Changing a nanobody against ribosomal protein bS6

The target is small ribosomal subunit protein bS6: MSRHYELTLIVDSQSGDEAVSQVVEKYESFLNDNGADPVVADRRGVRKLAYEIKKQVQADYTYFQFTGESPMVQEMDRQLRLDQSVLRHLFIKMDQAPIVPNEEPETDSENGDELSGEEQSDSSEESKE

The starting nanobody, numbered sequentially along its chain, is: DVQLVESGGGLVQPGGSLRLSCAASGDFFSLNRMGWYRQAPGKQRELVATITSSGRTRYADSVKGRFTISRDNAKNTVYLQMNSLRPEDTAVYYCNAFFRRRGFIYVNYWGQGTLVTVSS

The predicted pose of the binder on its target:
Amino acid sequence: MSRHYELTLIVDSQSGDEAVSQVVEKYESFLNDNGADPVVADRRGVRKLAYEIKKQVQADYTYFQFTGESPMVQEMDRQLRLDQSVLRHLFIKMDQAPIVPNEEPETDSENGDELSGEEQSDSSEESKE
Amino acid sequence: DVQLVESGGGLVQPGGSLRLSCAASGDFFSLNRMGWYRQAPGKQRELVATITSSGRTRYADSVKGRFTISRDNAKNTVYLQMNSLRPEDTAVYYCNAFFRRRGFIYVNYWGQGTLVTVSS
């Protein structure tokens, strides 16, 4: 039974941007490989911490929003606790599905939107291509 | 890794114009959607404009006709031309790059923001 989650991921940034990216991509891959759909990662960069963590005053922030099942989240939580590059993590159960930008990248081939034909909206009506 | 650096913000009088630039570095030359968002004090970040790799644009209703987004793929730079500025356009403007990775993973990268103040 799938649920919606937000994961805040705070990563040690002292080893540089490539090391941070590897950690973030590890957990992106975990989510994808374990059936989360969709997965939206928001990379916010290095930010000042509200308080010192492991003698650090800044770290890299990423938010993941995803839809997935509880056993996957439990295993991810277990891995995150053992990952020395992860300073903090927090899962929050969300009421709404992840917001994927609604500009249809795959269908953005139309111009003028056949819309004309329009039409409209999110229901099944048309395909705005 | 991808980094976005905005520039061009500043103080401007109502009715004036500014042009924001966002230089992207790193490995992202294809098929990315880029855009501008803004956040006024005490408000949520909101979409201003987006542009796809093929050049299609979309604008928030509040800026249609006044703002124009464009991109120069050779320079990995996206621009926001802001005309007829109003005090309610005052905000921090953030560049955004949106990727769809293989699989069904979507990634947003954000810049640090550039402040635009519209005040007489």

All structures and changes in binding here come from computation, not experiment.

The first step is F104N, for which the model expects binding to rise. The binder's Phe104, in the CDR3 loop, makes a backbone hydrogen bond with target Val39. In a shifted pose, Asn104 keeps that bond, adds one to target Asp37, and rests against Asp37 and Pro38. A small polar amide plausibly suits this acidic spot better than a phenyl ring. This variant becomes the parent sequence, on which the next changes are made.

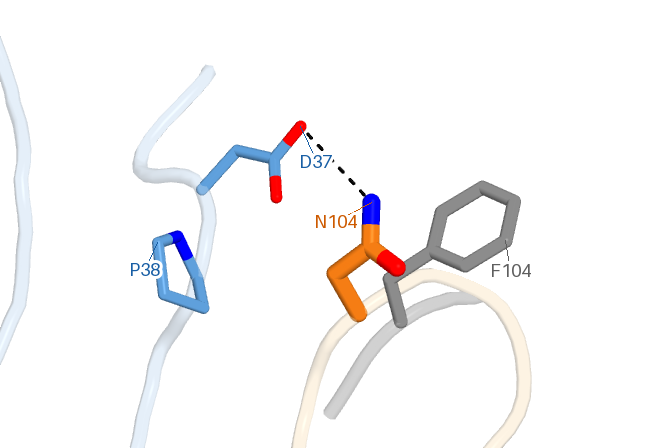
F104N beside target Asp37 and Pro38, with the old side chain gray, the new one orange and target residues blue. Only one of the repeated predictions is pictured each time, with dashes for its possible hydrogen bonds; the text counts only contacts that most of the models share.

Next come R102K, I105G and N108P, which, as far as predicted binding goes, are highly detrimental. In the parent sequence, Arg102 only grazes target Asn32, but Ile105 lies against target Glu28, Asn32 and Val39, and Asn108 pairs its backbone with target Ala41 and Arg43. The variant cannot be placed reliably. Glycine removes a packing side chain and proline lacks a backbone NH, so either could be responsible.

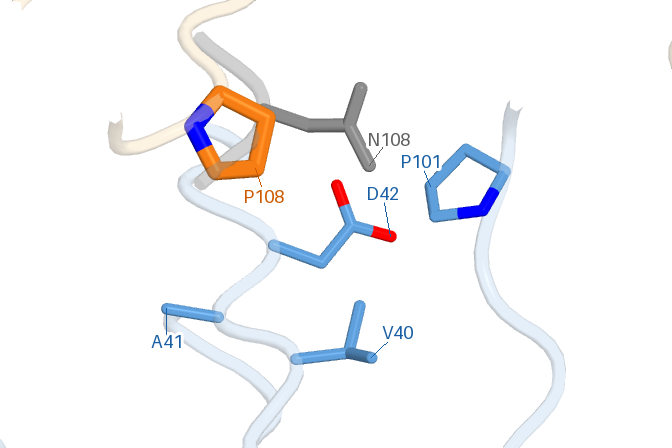
N108P with target Val40, Ala41, Asp42 and Pro101.

The variant with N104D and Y106Q is modelled as a far worse binder than the parent sequence, and its pose is uncertain. Aspartate would put a negative charge beside target Asp37. The binder's Tyr106 bonds through its backbone to target Val39 and Ala41 and covers Val40 and Val100, a nonpolar patch that glutamine may cover poorly. The two effects cannot be separated.

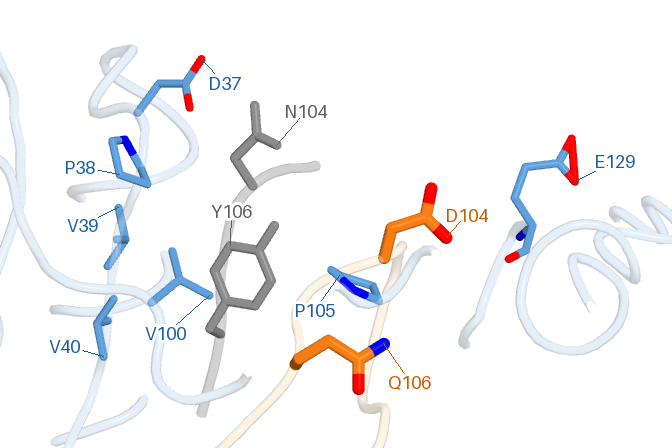
Y106Q and N104D with target Asp37, Val39, Val40 and Val100.

Against the parent sequence, the combination of L31I, R56S and N104G likely loses heavily on binding. Leu31 in CDR1 has no lasting target contact, while Arg56 in CDR2 forms a salt bridge with target Asp108. No dependable pose emerges. Serine cannot make that bridge, and glycine gives up the side chain facing target Asp37 and may loosen the loop.

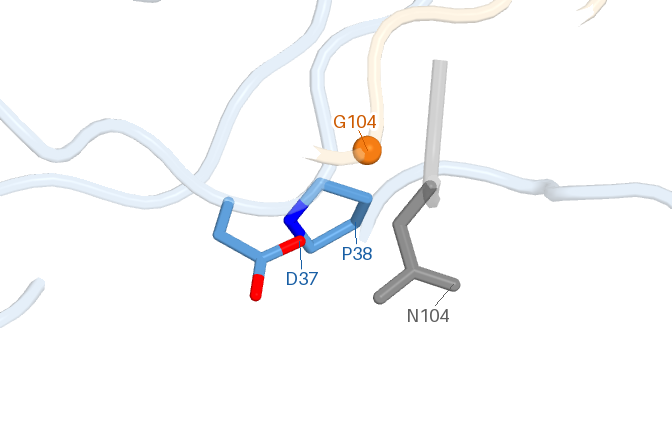
N104G beside target Asp37 and Pro38.

Y106Q with V107I is likely a major setback. The binder's Val107 sits against target Ala41, next to the stretch that Tyr106 holds, and the model cannot settle where the variant binds. Isoleucine adds only one carbon, so suspicion falls more on losing the aromatic ring, a change now shared by two poor variants.

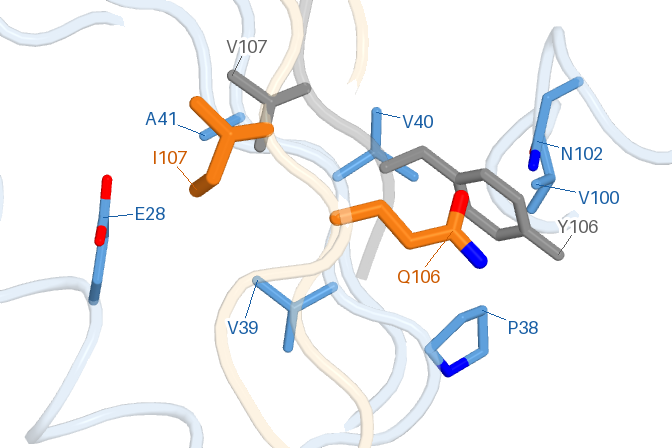
Y106Q and V107I with target Val39, Val40, Ala41 and Val100.

Under R102F and V107D, predicted binding is much worse, with no trustworthy complex. The binder's Arg102 has little contact to lose, whereas aspartate at 107 would press a charge against the methyl group of target Ala41, on an already acidic surface. That seems the likelier cause, though it is not isolated.

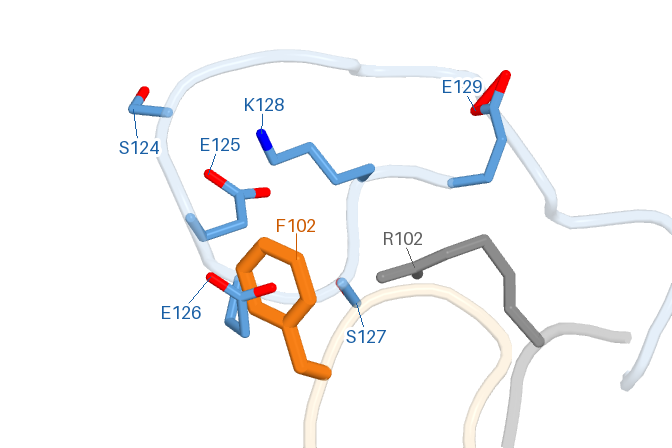
R102F overlaid on the parent pose, with target Ser124 through Glu129.

For R102K with V107K, the model expects binding to fall sharply. It finds no convincing pose. The first change preserves a positive charge, while the second puts a long, charged chain where valine meets target Ala41. Together with the previous step, this suggests that binder position 107 prefers a nonpolar group to either charge.

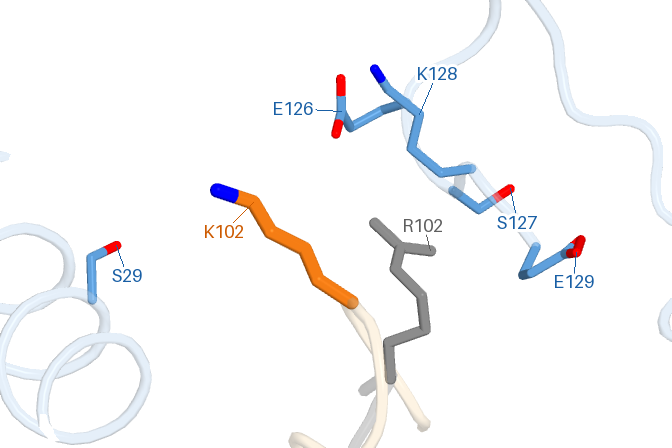
R102K overlaid on the parent pose, with target Ser29 and Glu126 through Glu129.

As far as computed binding goes, R102Q with N104K is roughly neutral. The pose shifts, and the binder's Gln102 loses the faint touch on target Asn32. Lys104 gives up the hydrogen bond to target Asp37 but still leans on it and keeps the backbone bond to Val39. Attraction between opposite charges may offset the loss. The parent sequence still carries only F104N.

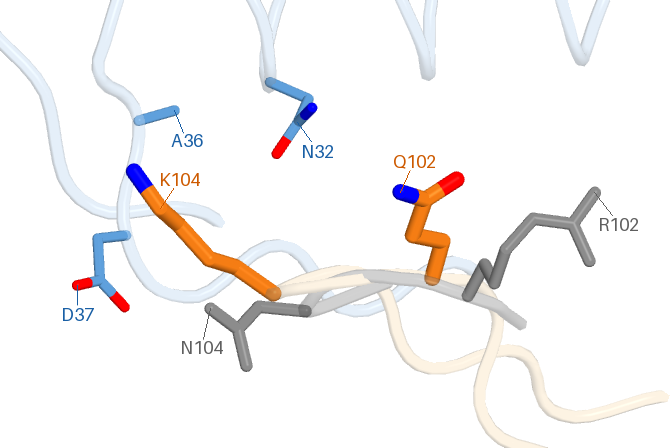
N104K and R102Q with target Asn32, Ala36 and Asp37.

The next variant combines N32Y in the binder's CDR1, S54G in CDR2 and F99V in CDR3, and is predicted to be a better binder than the parent sequence. None of these positions steadily touches the target, before or after. As the pose shifts, binder Asp1 gains a salt bridge with target Arg43, and binder Trp110 loses its packing against target Arg44. The benefit may be indirect, and the contacts do not reveal which change supplies it. All three are carried forward.

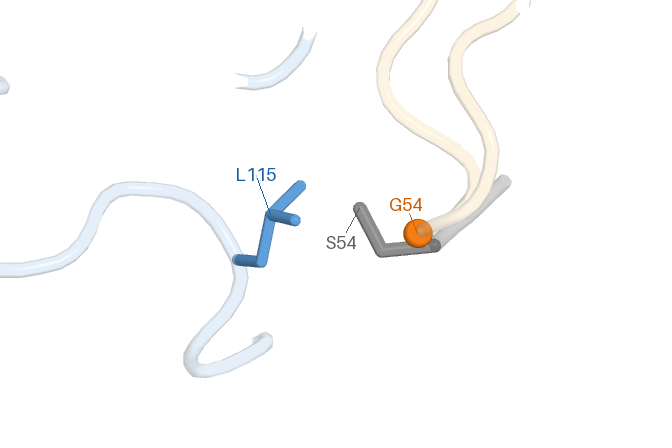
S54G with target Leu115.

Against this new parent sequence, L31I with G103P likely wins on binding by a wide margin. Binder position 31 stays off the target, and proline loses the glancing contact of Gly103 with target Asn32. The pose moves, and binder Asp1 gains a backbone hydrogen bond to target Glu25. These contacts hardly explain so large a gain. Proline may stiffen CDR3 in a shape suited to binding, but Ile31 could also contribute. Both changes join the parent sequence.

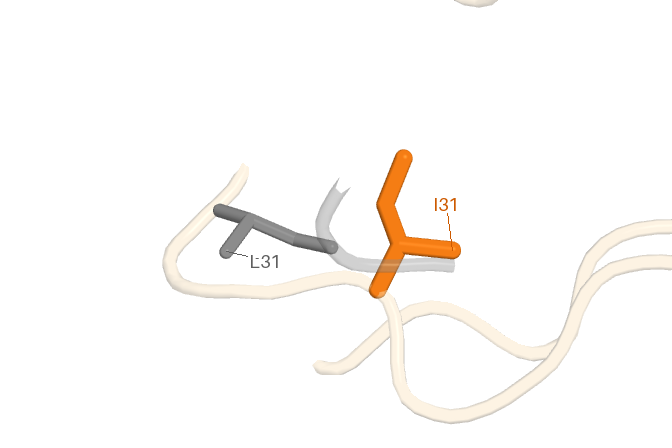
L31I, with no target residue near enough to draw.

R100Y, made alone, is likely a severe setback. The binder's Arg100 has no persistent target contact, yet the tyrosine variant has no reliable pose, so contacts offer no explanation. Arginine may support the loop's shape or provide longer-range attraction to this acidic target.

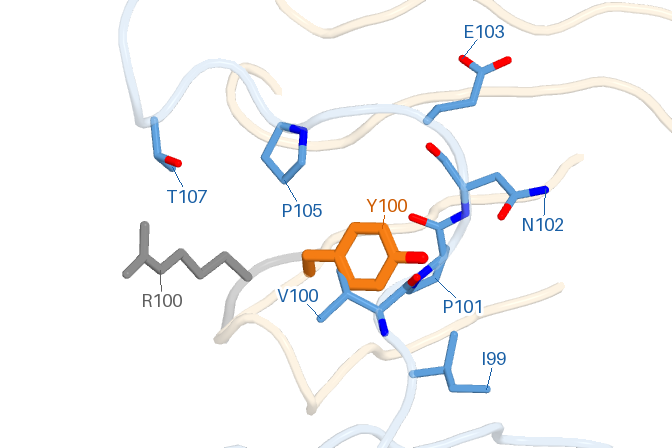
R100Y with target Ile99 through Glu103.

Under N104I and Y109Q, binding is expected to be far worse. The binder's Asn104 now hydrogen-bonds to the backbone of target Ala36, while still touching Asp37 and pairing with Val39. Binder Tyr109 lies against target Arg43. Isoleucine has no side-chain hydrogen bonding, and glutamine offers arginine no aromatic face. With the variant's placement unresolved, either loss may matter.

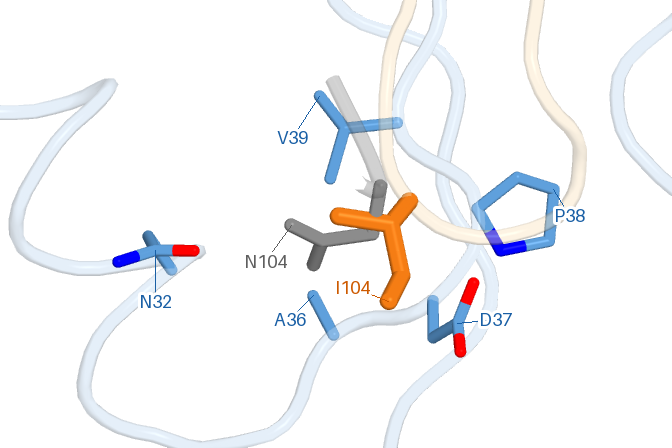
N104I with target Ala36, Asp37, Pro38 and Val39.

For N108Y, the model expects binding to fall. Tyrosine keeps the backbone bonds to target Ala41 and Arg43 but packs against Val40 instead of Asp42. In the shifted pose, binder Trp110 gains contacts with target Arg43 and Arg44. However, binder Asp1 loses its packing on target Ser21 and its backbone bond to Glu25, and binder Arg101 loses its salt bridge to Glu25. The larger ring seems to favor the target's strand at the expense of its helix. Asn108 stays.

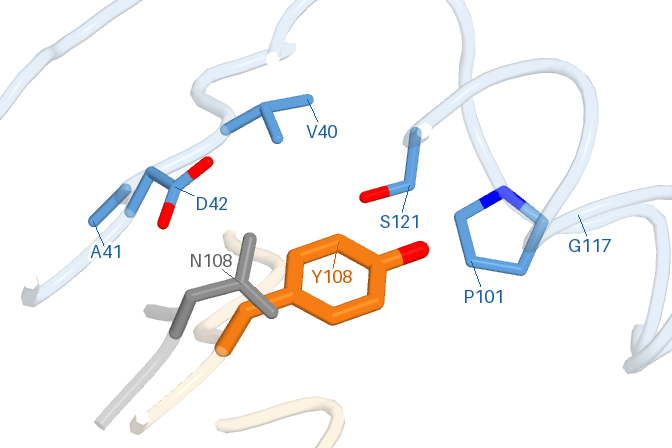
N108Y with target Val40, Ala41, Asp42 and Pro101.

As far as modelled binding goes, R100Y, R102L and N104Y together are strongly detrimental, leaving no credible pose. They remove two positive charges from the binder, including Arg102, which now rests on target Asn32, and replace the small amide near target Ala36 with a bulky ring. R100Y alone already does comparable harm, so this step says little about the other two.

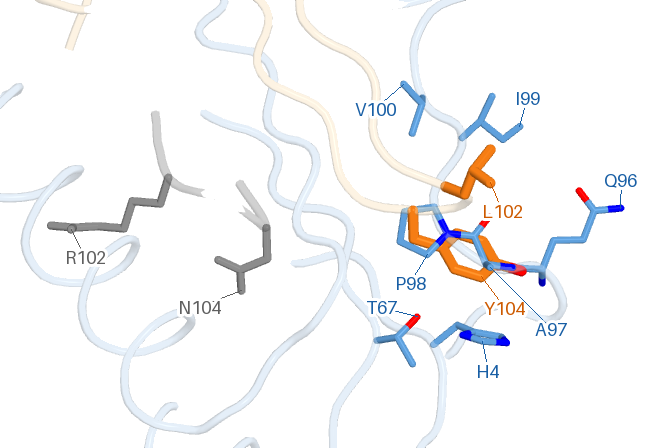
N104Y and R102L overlaid on the parent pose, with target His4, Thr67 and Gln96 through Val100.

The Y109F variant is predicted to be about as good a binder as the parent sequence. Phenylalanine still lies against target Arg43, suggesting that the hydroxyl is dispensable. The pose shifts, giving binder Arg33, Arg100 and Asn108 new interactions with target Asn102, Glu103 and Asp42, respectively, while binder Asp1 loses part of its hold on the helix. The change is not kept.

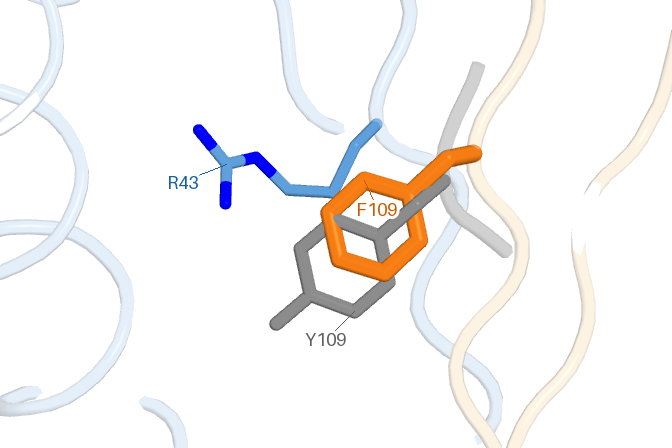
Y109F beside target Arg43.

Against the parent sequence, the set of Y32N, N104Y and V107P likely loses badly on binding. The binder's Tyr32 has no stable target contact, but Asn104 and Val107 both line the target's strand, at Val39 and Ala41. The model cannot place the variant with confidence. Proline could distort the backbone pairing, and tyrosine could fit poorly near target Ala36, though neither is tested alone.

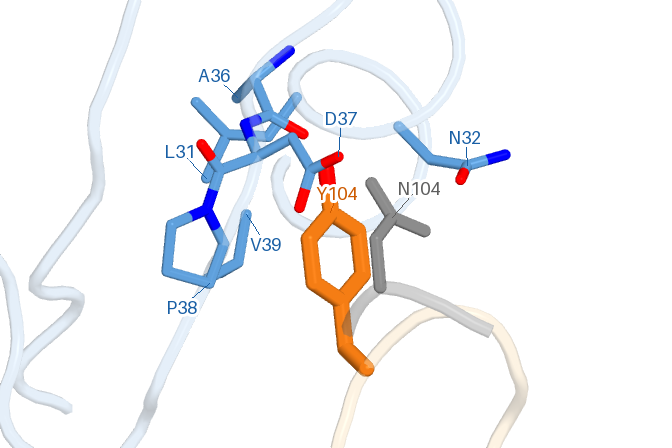
N104Y with target Asn32, Ala36, Asp37 and Val39.

T52S with V107I is likely a wash. Serine in CDR2 loses a marginal contact with target Glu106, and isoleucine packs against target Ala41 as valine does. The pose shifts, with binder Asn108 and Trp110 gaining interactions along target Asp42 to Arg44, while binder Asp1 and Arg101 lose bonds to target Glu25. The parent sequence stays. Isoleucine's acceptability here supports Y106Q as the cause of the earlier loss in that pairing.

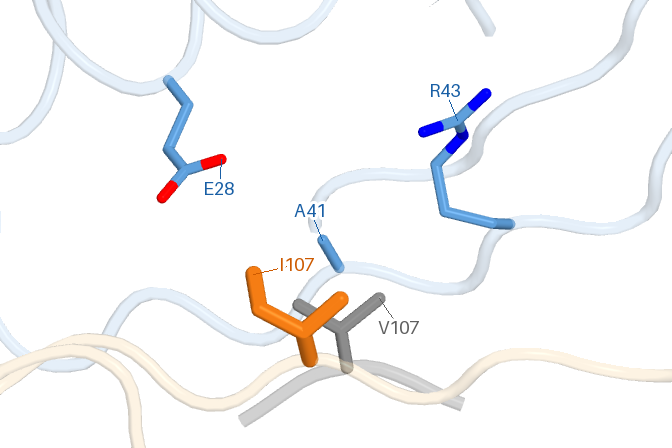
V107I with target Glu28, Ala41 and Arg43.

The best design carries L31I, N32Y, S54G, F99V, G103P and F104N, and is predicted to bind far better than the start, with a confidently modelled interface: DVQLVESGGGLVQPGGSLRLSCAASGDFFSIYRMGWYRQAPGKQRELVATITSGGRTRYADSVKGRFTISRDNAKNTVYLQMNSLRPEDTAVYYCNAFVRRRPNIYVNYWGQGTLVTVSS

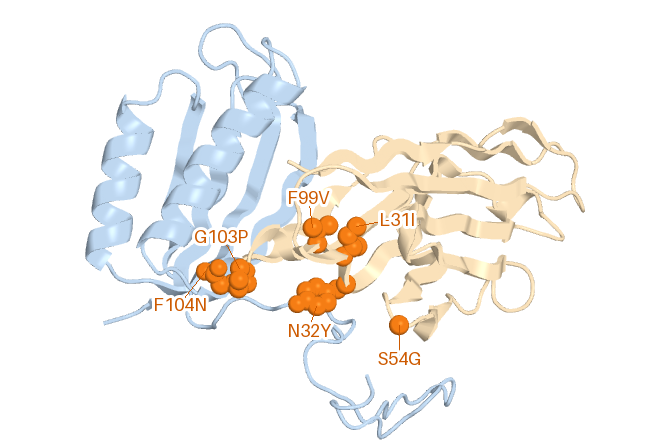
The final complex, with the target pale blue, the binder pale orange and side chains that differ from the start as orange spheres.

The predictions favor a binder whose CDR3 residues 104 to 108 pair backbone to backbone with target Val39, Ala41 and Arg43. Along that stretch they favor asparagine at 104, with lysine apparently tolerated, isoleucine at 105 against the helix, tyrosine at 106 over target Val40, valine or isoleucine at 107, and asparagine over tyrosine at 108. Either tyrosine or phenylalanine at 109 can meet target Arg43. Around this core, the best model has binder Arg101 bridging to target Glu25 and Glu28 and binder Asp1 bridging to target Arg43, though neither is varied.

Away from direct contact, the predictions favor keeping binder Arg100 and adding Pro103 with Ile31, along with Tyr32, Gly54 and Val99 as a group. They disfavor tyrosine at 100 and, with less certainty because the changes come in combinations, glycine or proline within the paired stretch, a charge at 107, aspartate at 104, and loss of the rings at 106 and 109.